# Redesigning a minibinder for a YbjN domain-containing protein

The target is a YbjN domain-containing protein from Myxococcales.

Target sequence: MGQLFDALERYFEDDDWHSERRDETTLEFRVDYGEGREWGCLALAIEDAEQFLFYSVLLERAPEDRRAELGEFVIRANYGLQVGNFELDLDDGEVRFKTSIDVEGTSLDHQLWRNLVDLNLMMMGVYYDGLMAVIGGDKTAAEAIAAIESRETSDA

Starting binder: DLFDELYDALPPLASQFIKSQNPRVLGALFRFRQALRRSGGEDLQEIFERFRERLREEAGSEDREAVEEYLERMEAIIDEIEERLEEER

Modelled complex:
Amino acid sequence: MGQLFDALERYFEDDDWHSERRDETTLEFRVDYGEGREWGCLALAIEDAEQFLFYSVLLERAPEDRRAELGEFVIRANYGLQVGNFELDLDDGEVRFKTSIDVEGTSLDHQLWRNLVDLNLMMMGVYYDGLMAVIGGDKTAAEAIAAIESRETSDA
Amino acid sequence: DLFDELYDALPPLASQFIKSQNPRVLGALFRFRQALRRSGGEDLQEIFERFRERLREEAGSEDREAVEEYLERMEAIIDEIEERLEEER
């Protein structure tokens, strides 16, 4: 129950998230992005390091025979991102998006909490269908990335 | 349902800004999507107007044409959904 964790709890409470305390460092909740697109979130306050971490964690783990292809997807998705990144655990197939910040010598105001959380959630939402298509074997990494990143509204 | 049509249309249009180097645009897009979801189909025009103002504020001059095309398409989708919801009453 440190100062950073207290601020973390206050932020999520003020922003009307239905979070649950997992332990003295971690809040967890679920996000319903619509039409069956759902994932878990973890918000961590690491008091000794004065760090905040936020994770959007895919509920499905990648089968072992899909992890190499999903690795290519993650590398392609990550390239060019200014904030945060996808991570894939090749040993157990977990996929997650991480944003984090070192707050040593300062504190986060409400807008900075919101920026780190909102961007994280948006990134998982935008790439969700691609992640699932690669996990399910319906698309290669390149196909899934192209479907997400090549779309043009003006082509209509 | 018709509200889900609007919600599903957002991700493809939003994707074009993911690597745009303007993270405030991405935040605006997320909050717009969240507000639509929480609204359950009510106040769609008000929610869109706030989003439109925010997106125009956050977009750089280089992105202005693309932003206006995105907003025009979103307005058409919102208008279509509202028309269909009115017909179902």

All structures and effects on binding described here are computed predictions, not measurements.

## Trial 1: D4Y+K19R+R31E+R33L

In the starting design, the first baseline, binder Asp4 lies near the target's like-charged Glu35. Binder Lys19 hydrogen-bonds to target backbone and pairs with target Glu149. Binder Arg31 pairs with target Asp15 and Asp118, and binder Arg33 hydrogen-bonds to target Tyr33.

The predicted hold on the target becomes far looser, with no reliable pose. Glu31 facing two acids is a plausible cause, though not an isolated one.

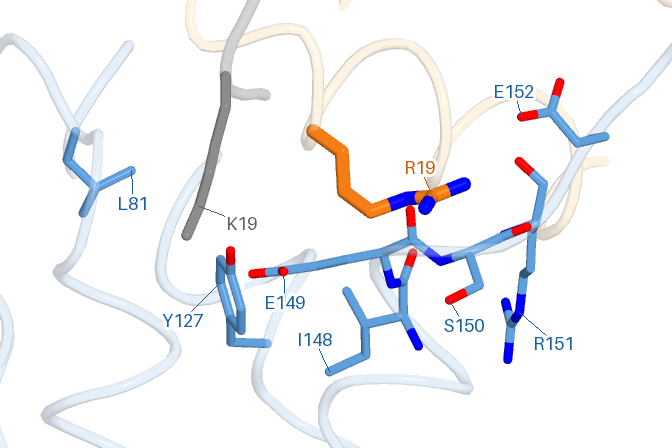
K19R laid onto the baseline pose near target Tyr127 and Glu149, with the old side chain gray, the new orange and target residues blue. Here and below, any dashes link polar atoms that lie close in one sampled model; the discussion ignores those that don't recur across predictions.

## Trial 2: R31Q+R37N+E69D

Binder Arg31 and Arg37 form salt bridges, the latter with target Asp32, while binder Glu69 has no steady contact. With these swaps in place, predicted engagement is worse than the baseline's. The binder's placement is uncertain, perhaps because neutral amides cannot replace the charge pairs.

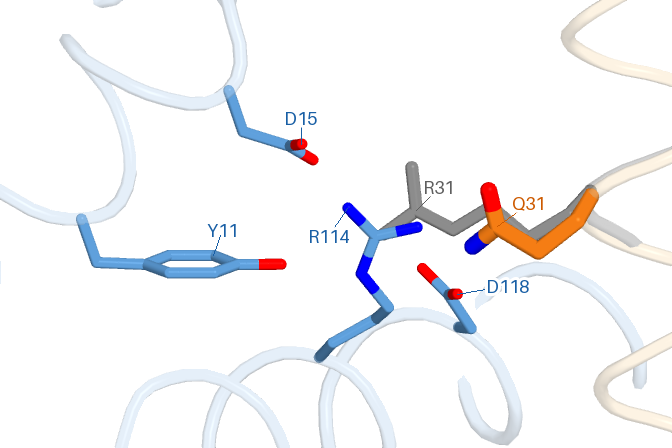
R31Q laid onto the baseline pose beside target Tyr11, Asp15, Arg114 and Asp118.

## Trial 3: R33V+R38K

Binder Arg33 bonds to and rests against target Tyr33, while binder Arg38 grazes target Asp15 and Asp16. Following the swaps, the target is expected to be bound less well. No dependable pose emerges; this baseline may need the hydrogen bonds that a valine side chain cannot make.

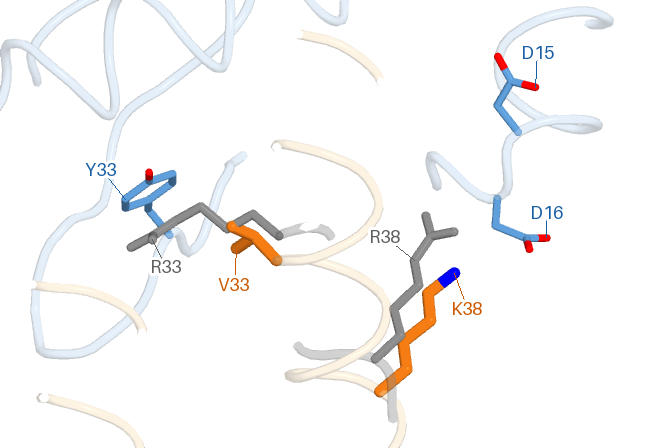
R33V+R38K with target Asp15, Asp16 and Tyr33.

## Trial 4: Q34N+R37E

Binder Gln34 brushes target Trp17, and binder Arg37 pairs with target Asp32. The variant is predicted to be strongly affinity-lowering. Its contacts are unresolved, but the charge reversal probably turns attraction to Asp32 into repulsion.

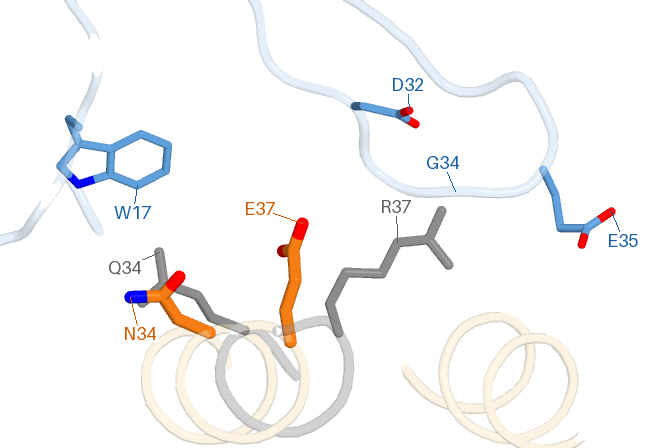
Q34N+R37E with target Trp17, Asp32, Gly34 and Glu35.

## Trial 5: Q21P+R33V

The binder's loop residue Gln21 lies against target Gln82, and its Arg33 bonds to target Tyr33. The binder bearing both swaps is predicted to stick worse than the baseline, and cannot be placed with confidence. Proline may constrain the loop, or the arginine's bonds may be missed.

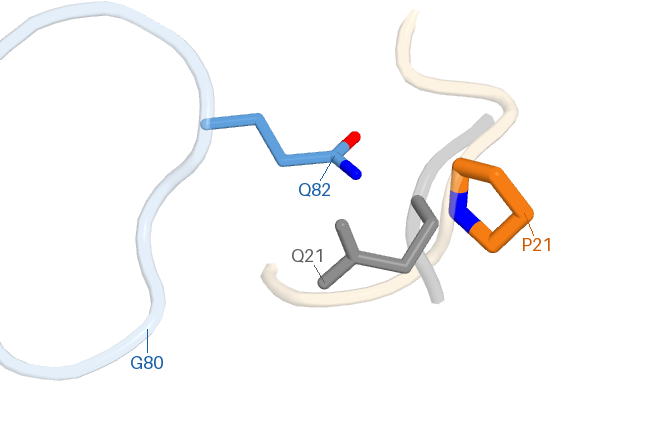
Q21P with target Gly80 and Gln82.

## Trial 6: Q21G+P23T+G27V

Binder Gln21 meets target Gln82, while Pro23 and Gly27, on the binder's second helix, only skim target Leu119 and Asp118, respectively. The predicted hold becomes tighter, and this variant becomes the baseline.

Thr23 and Val27 both settle against target Leu119, and binder Leu29 gains contact with target Met122. Better coverage of this nonpolar surface probably outweighs the reduced contact with target Gln82.

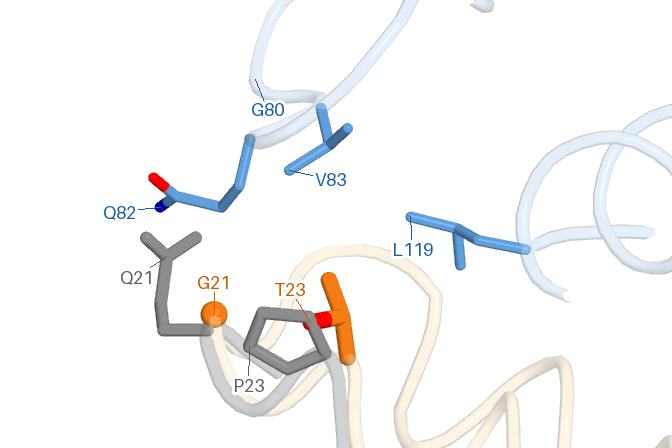
Q21G+P23T with target Gly80, Gln82, Val83 and Leu119.

## Trial 7: Y7K+V27E+L29M+R31Y

Binder Tyr7 grazes target Glu35, binder Val27 and Leu29 cover target Leu119 and Met122, and binder Arg31 bonds to target Asn115 and Asp118. With the swaps in place, modelled engagement is far worse, and no pose is trustworthy. Placing a charge beside leucine and removing a salt bridge could both contribute.

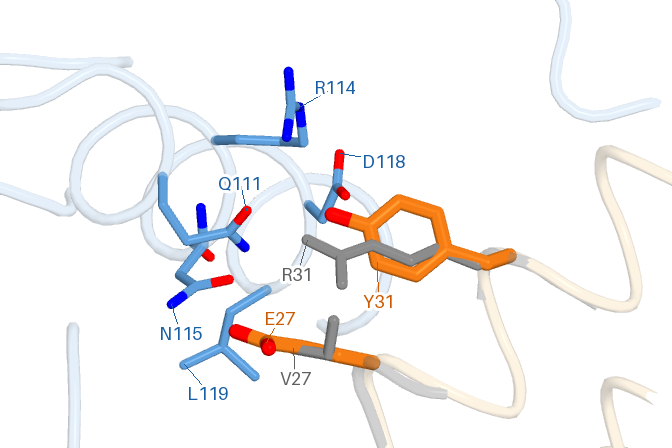
V27E+R31Y laid onto the baseline pose near target Asn115, Asp118 and Leu119.

## Trial 8: L26F+R50N+M74I

Binder Leu26 sits against target Leu119, while binder Arg50 and Met74 make no lasting target contact. Following the swaps, binding is expected to be far worse. The pose is undetermined. Phenylalanine may be too bulky here, or the other swaps may disturb the binder's own fold.

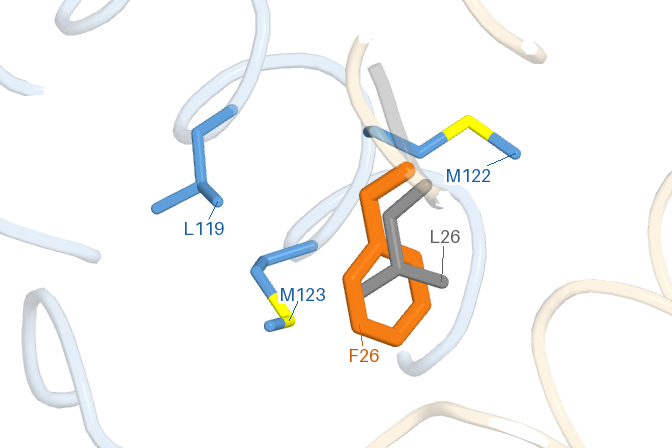
L26F with target Leu119, Met122 and Met123.

## Trial 9: F3W+P11L+I18A+F30N

Binder Phe3 and Pro11 lack steady contacts. Binder Ile18 touches target Met123, Val126 and Tyr127, and binder Phe30 touches target Tyr33, Asp118, Leu121 and Met122. The variant is predicted to be affinity-enhancing, and all four swaps carry forward.

Asn30 keeps most of that packing and hydrogen-bonds to Asp118, which suggests that it suits this polar edge of a nonpolar patch. Ala18 still touches Met123. Binder Ala14 now reaches target Met122, and binder Asp8 pairs with target Arg37. No single swap can take the credit.

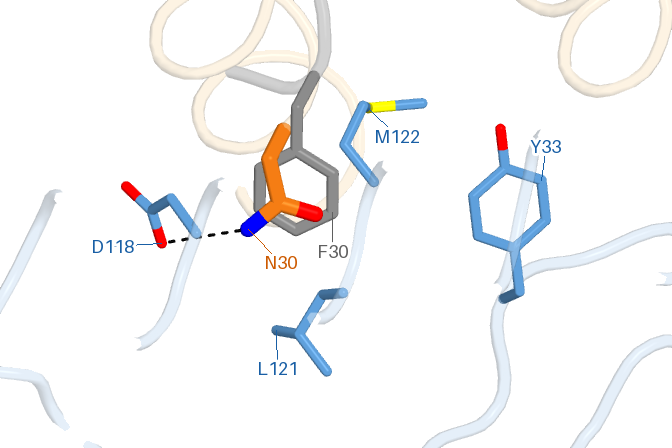
F30N with target Tyr33, Asp118, Leu121 and Met122.

## Trial 10: D8N+L10E+A18S+N30R

Binder Asp8, Ala18 and Asn30 contact target Arg37, Met123 and Asp118, respectively; binder Leu10 has no steady partner. The binder bearing these swaps is predicted to stick far worse.

Arg30 gains a salt bridge to Asp118 and Glu10 bonds to target Tyr33, but position 8 loses its salt bridge and binder Ala14 leaves target Met122. The new polar contacts apparently do not repay these losses.

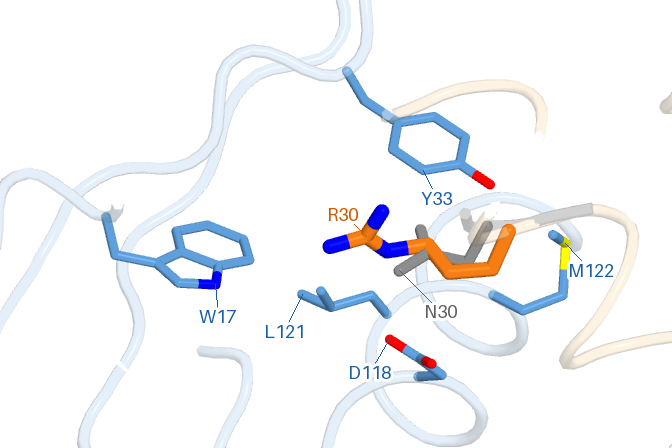
N30R with target Tyr33, Asp118, Leu121 and Met122.

## Trial 11: L10M+A14Y

Binder Leu10 lacks a steady contact, whereas binder Ala14 rests on target Met122. The predicted hold becomes far looser.

Tyr14 touches target Leu119, Met122 and Met123, but the pose shifts, parting binder Thr23 from Leu119 and binder Leu26 from Met122. The large ring probably acts as a wedge.

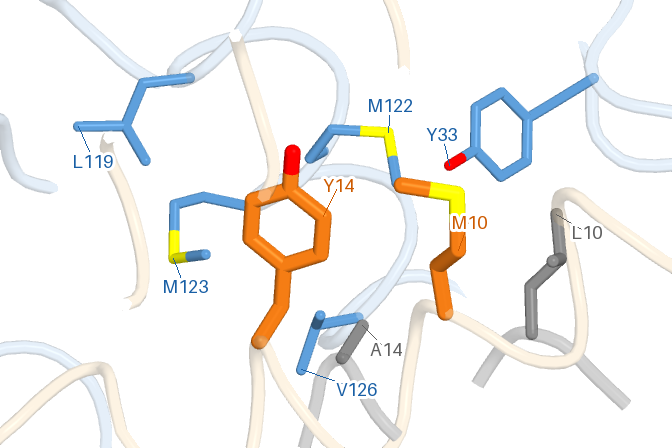
L10M+A14Y with target Tyr33, Leu119, Met122 and Met123.

## Trial 12: E5Q+R24Q

Neither Glu5 nor Arg24 of the binder touches the target steadily. With both glutamines in place, predicted engagement is better, giving a new baseline.

Gln24 hydrogen-bonds to target Asn115, and binder Ser15 and Gln34 gain bonds to target Arg151 and Asp15. These may explain the gain, although Gln5, still without a partner, could help indirectly.

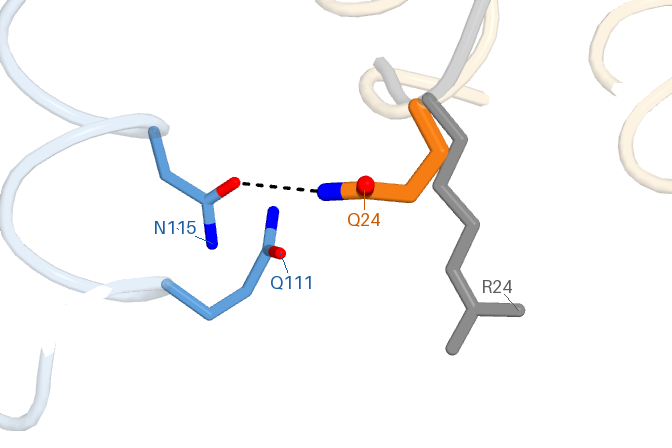
R24Q with target Gln111 and Asn115.

## Trial 13: L29I+Q34H

Binder Leu29 touches target Met122, and binder Gln34 bonds to target Asp15. Following the swaps, the target is expected to be bound about as well, so the baseline stays.

Ile29 keeps the Met122 contact, while His34 bonds to the Asp15 backbone and meets target Trp17. Gains and losses elsewhere seem to cancel.

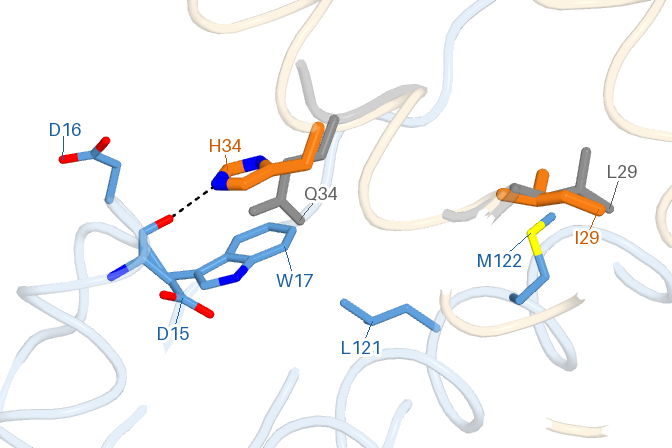
L29I+Q34H with target Asp15, Trp17 and Met122.

## Trial 14: R33V

Binder Arg33 lies against target Tyr33 and bonds to its backbone. The swap is predicted to be affinity-enhancing and is kept.

Val33 preserves the packing, binder Tyr7 joins it on Tyr33, and binder Leu11 meets target Arg37, which loses its salt bridge to binder Asp8. The shorter side chain may let the first helix settle closer. The same swap appeared in the unfavorable trials 3 and 5, so its companions or the earlier background presumably mattered.

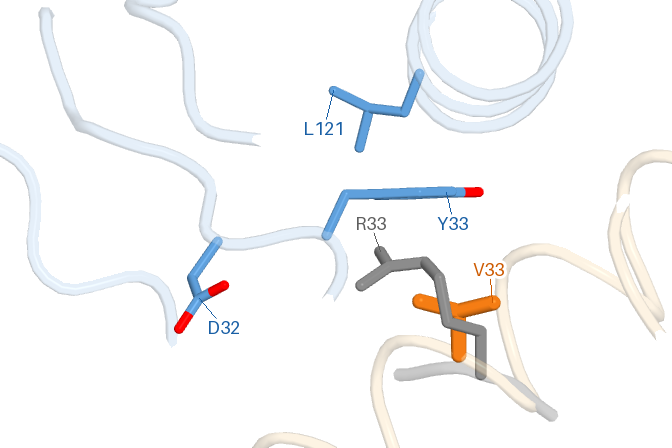
R33V with target Asp32, Tyr33 and Leu121.

## Trial 15: D4A+Q34M

Binder Asp4 sits against the target's similarly charged Glu35, and binder Gln34 now rests on target Trp17. The binder bearing both swaps is predicted to stick better and becomes the baseline.

Met34 spans target Trp17 and Tyr33, Ala4 hardly reaches Glu35, and binder Tyr7 gains a bond to the Tyr33 backbone. Relief of repulsion and methionine's fit against aromatic rings may both help.

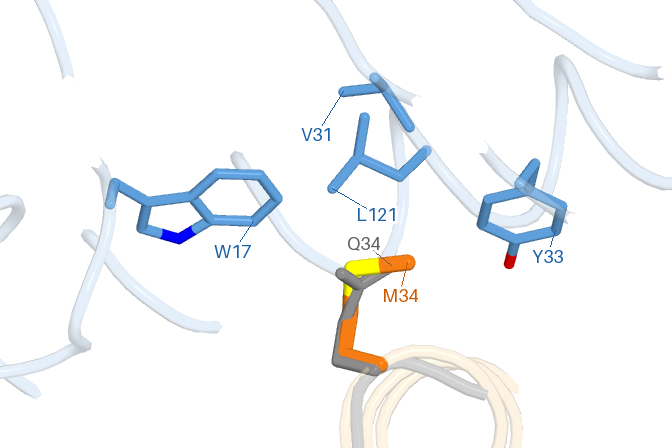
Q34M with target Trp17, Val31, Tyr33 and Leu121.

## Trial 16: R37Q

Binder Arg37 bonds to the side chain and backbone of target Asp32 and touches target Tyr33 and Gly34. The predicted hold is about the same, and the baseline is retained.

Gln37 keeps only the Tyr33 contact. The salt bridge therefore seems dispensable in this background, whatever it contributed earlier.

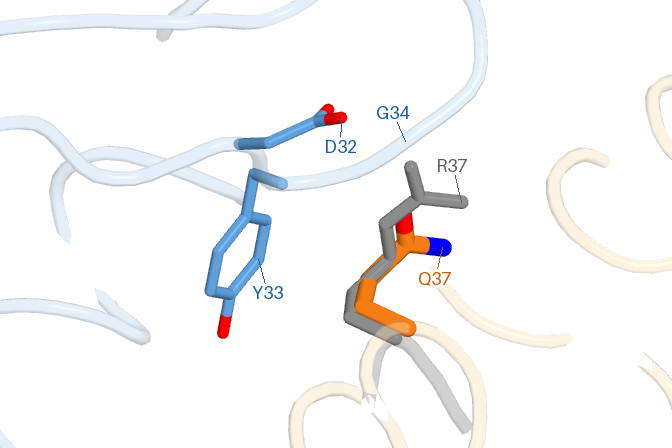
R37Q with target Asp32, Tyr33 and Gly34.

## Trial 17: Y7K+S15Q+K19M+V33I

Binder Tyr7 and Val33 share target Tyr33, and binder Ser15 bonds to the backbone of target Ile148. Binder Lys19 bonds to the target backbone at Arg76, Ala77 and Tyr79 and pairs with target Glu149. With these swaps in place, predicted engagement is far worse.

Met19 merely touches target Gly80, Gln15 loses the backbone bond, and Lys7 approaches the target's positive Arg37, although Ile33 retains Tyr33. Lost hydrogen bonds and new repulsion probably share the blame.

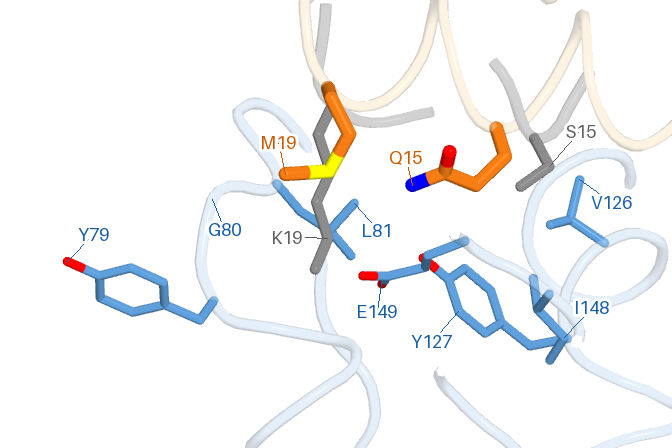
S15Q+K19M with target Tyr79, Gly80, Ile148 and Glu149.

## Trial 18: Y7R+V33L

Binder Tyr7 lies along target Tyr33, Gly34 and Glu35, and binder Val33 also presses on Tyr33. Following the swaps, binding is expected to be far worse, so neither is kept.

Arg7 still touches Tyr33 but loses the backbone bond, Leu33 only grazes it, and binder Met34 and Arg37 lose their packing against it. The cluster around this target ring appears sensitive to side-chain shape.

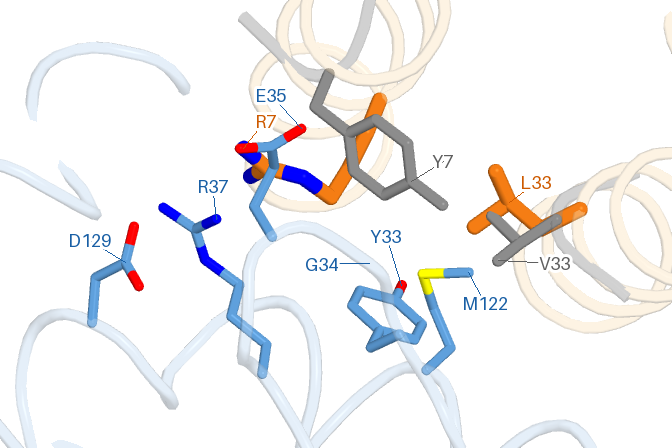
Y7R+V33L with target Tyr33, Gly34, Glu35 and Met122.

## What this target wants from a binder

The best design comes from trial 15 and carries F3W+D4A+E5Q+P11L+I18A+Q21G+P23T+R24Q+G27V+F30N+R33V+Q34M. It is predicted to bind far better than the start, with a confidently modelled interface.

Final binder: DLWAQLYDALLPLASQFAKSGNTQVLVALNRFVMALRRSGGEDLQEIFERFRERLREEAGSEDREAVEEYLERMEAIIDEIEERLEEER

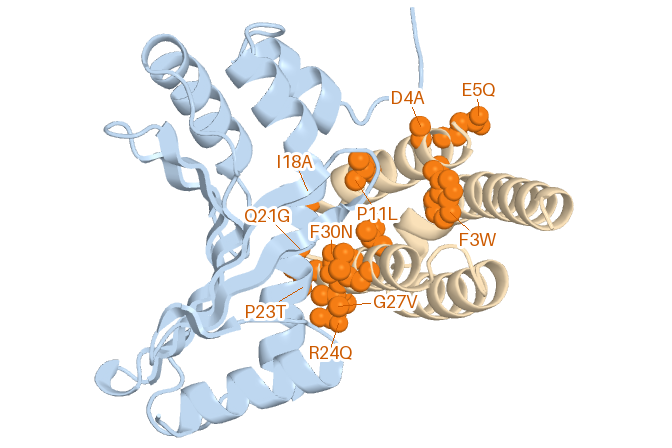
The final complex, with the target pale blue, the binder pale orange and side chains that differ from the start as orange spheres.

The predictions favor covering target Leu119, Met122 and Met123 with small or aliphatic side chains: the binder's Ala14, Ala18, Thr23 and Leu26, with Val27 alongside. Around target Tyr33, they favor an aromatic Tyr7, a compact Val33 and a flexible, nonpolar Met34 on the binder.

The favored polar anchors are binder Lys19, facing target backbone and Glu149, binder Ser15 at target Ile148, and binder Asn30 and Arg31 at target Asp118. Binder position 37 accepts arginine or glutamine in the final background.

The predictions argue against large rings at binder positions 14 and 26, acids at 27, 31 and 37, positive charge at 7, and replacing Lys19. Each of these cautions is an inference from swaps made in combination.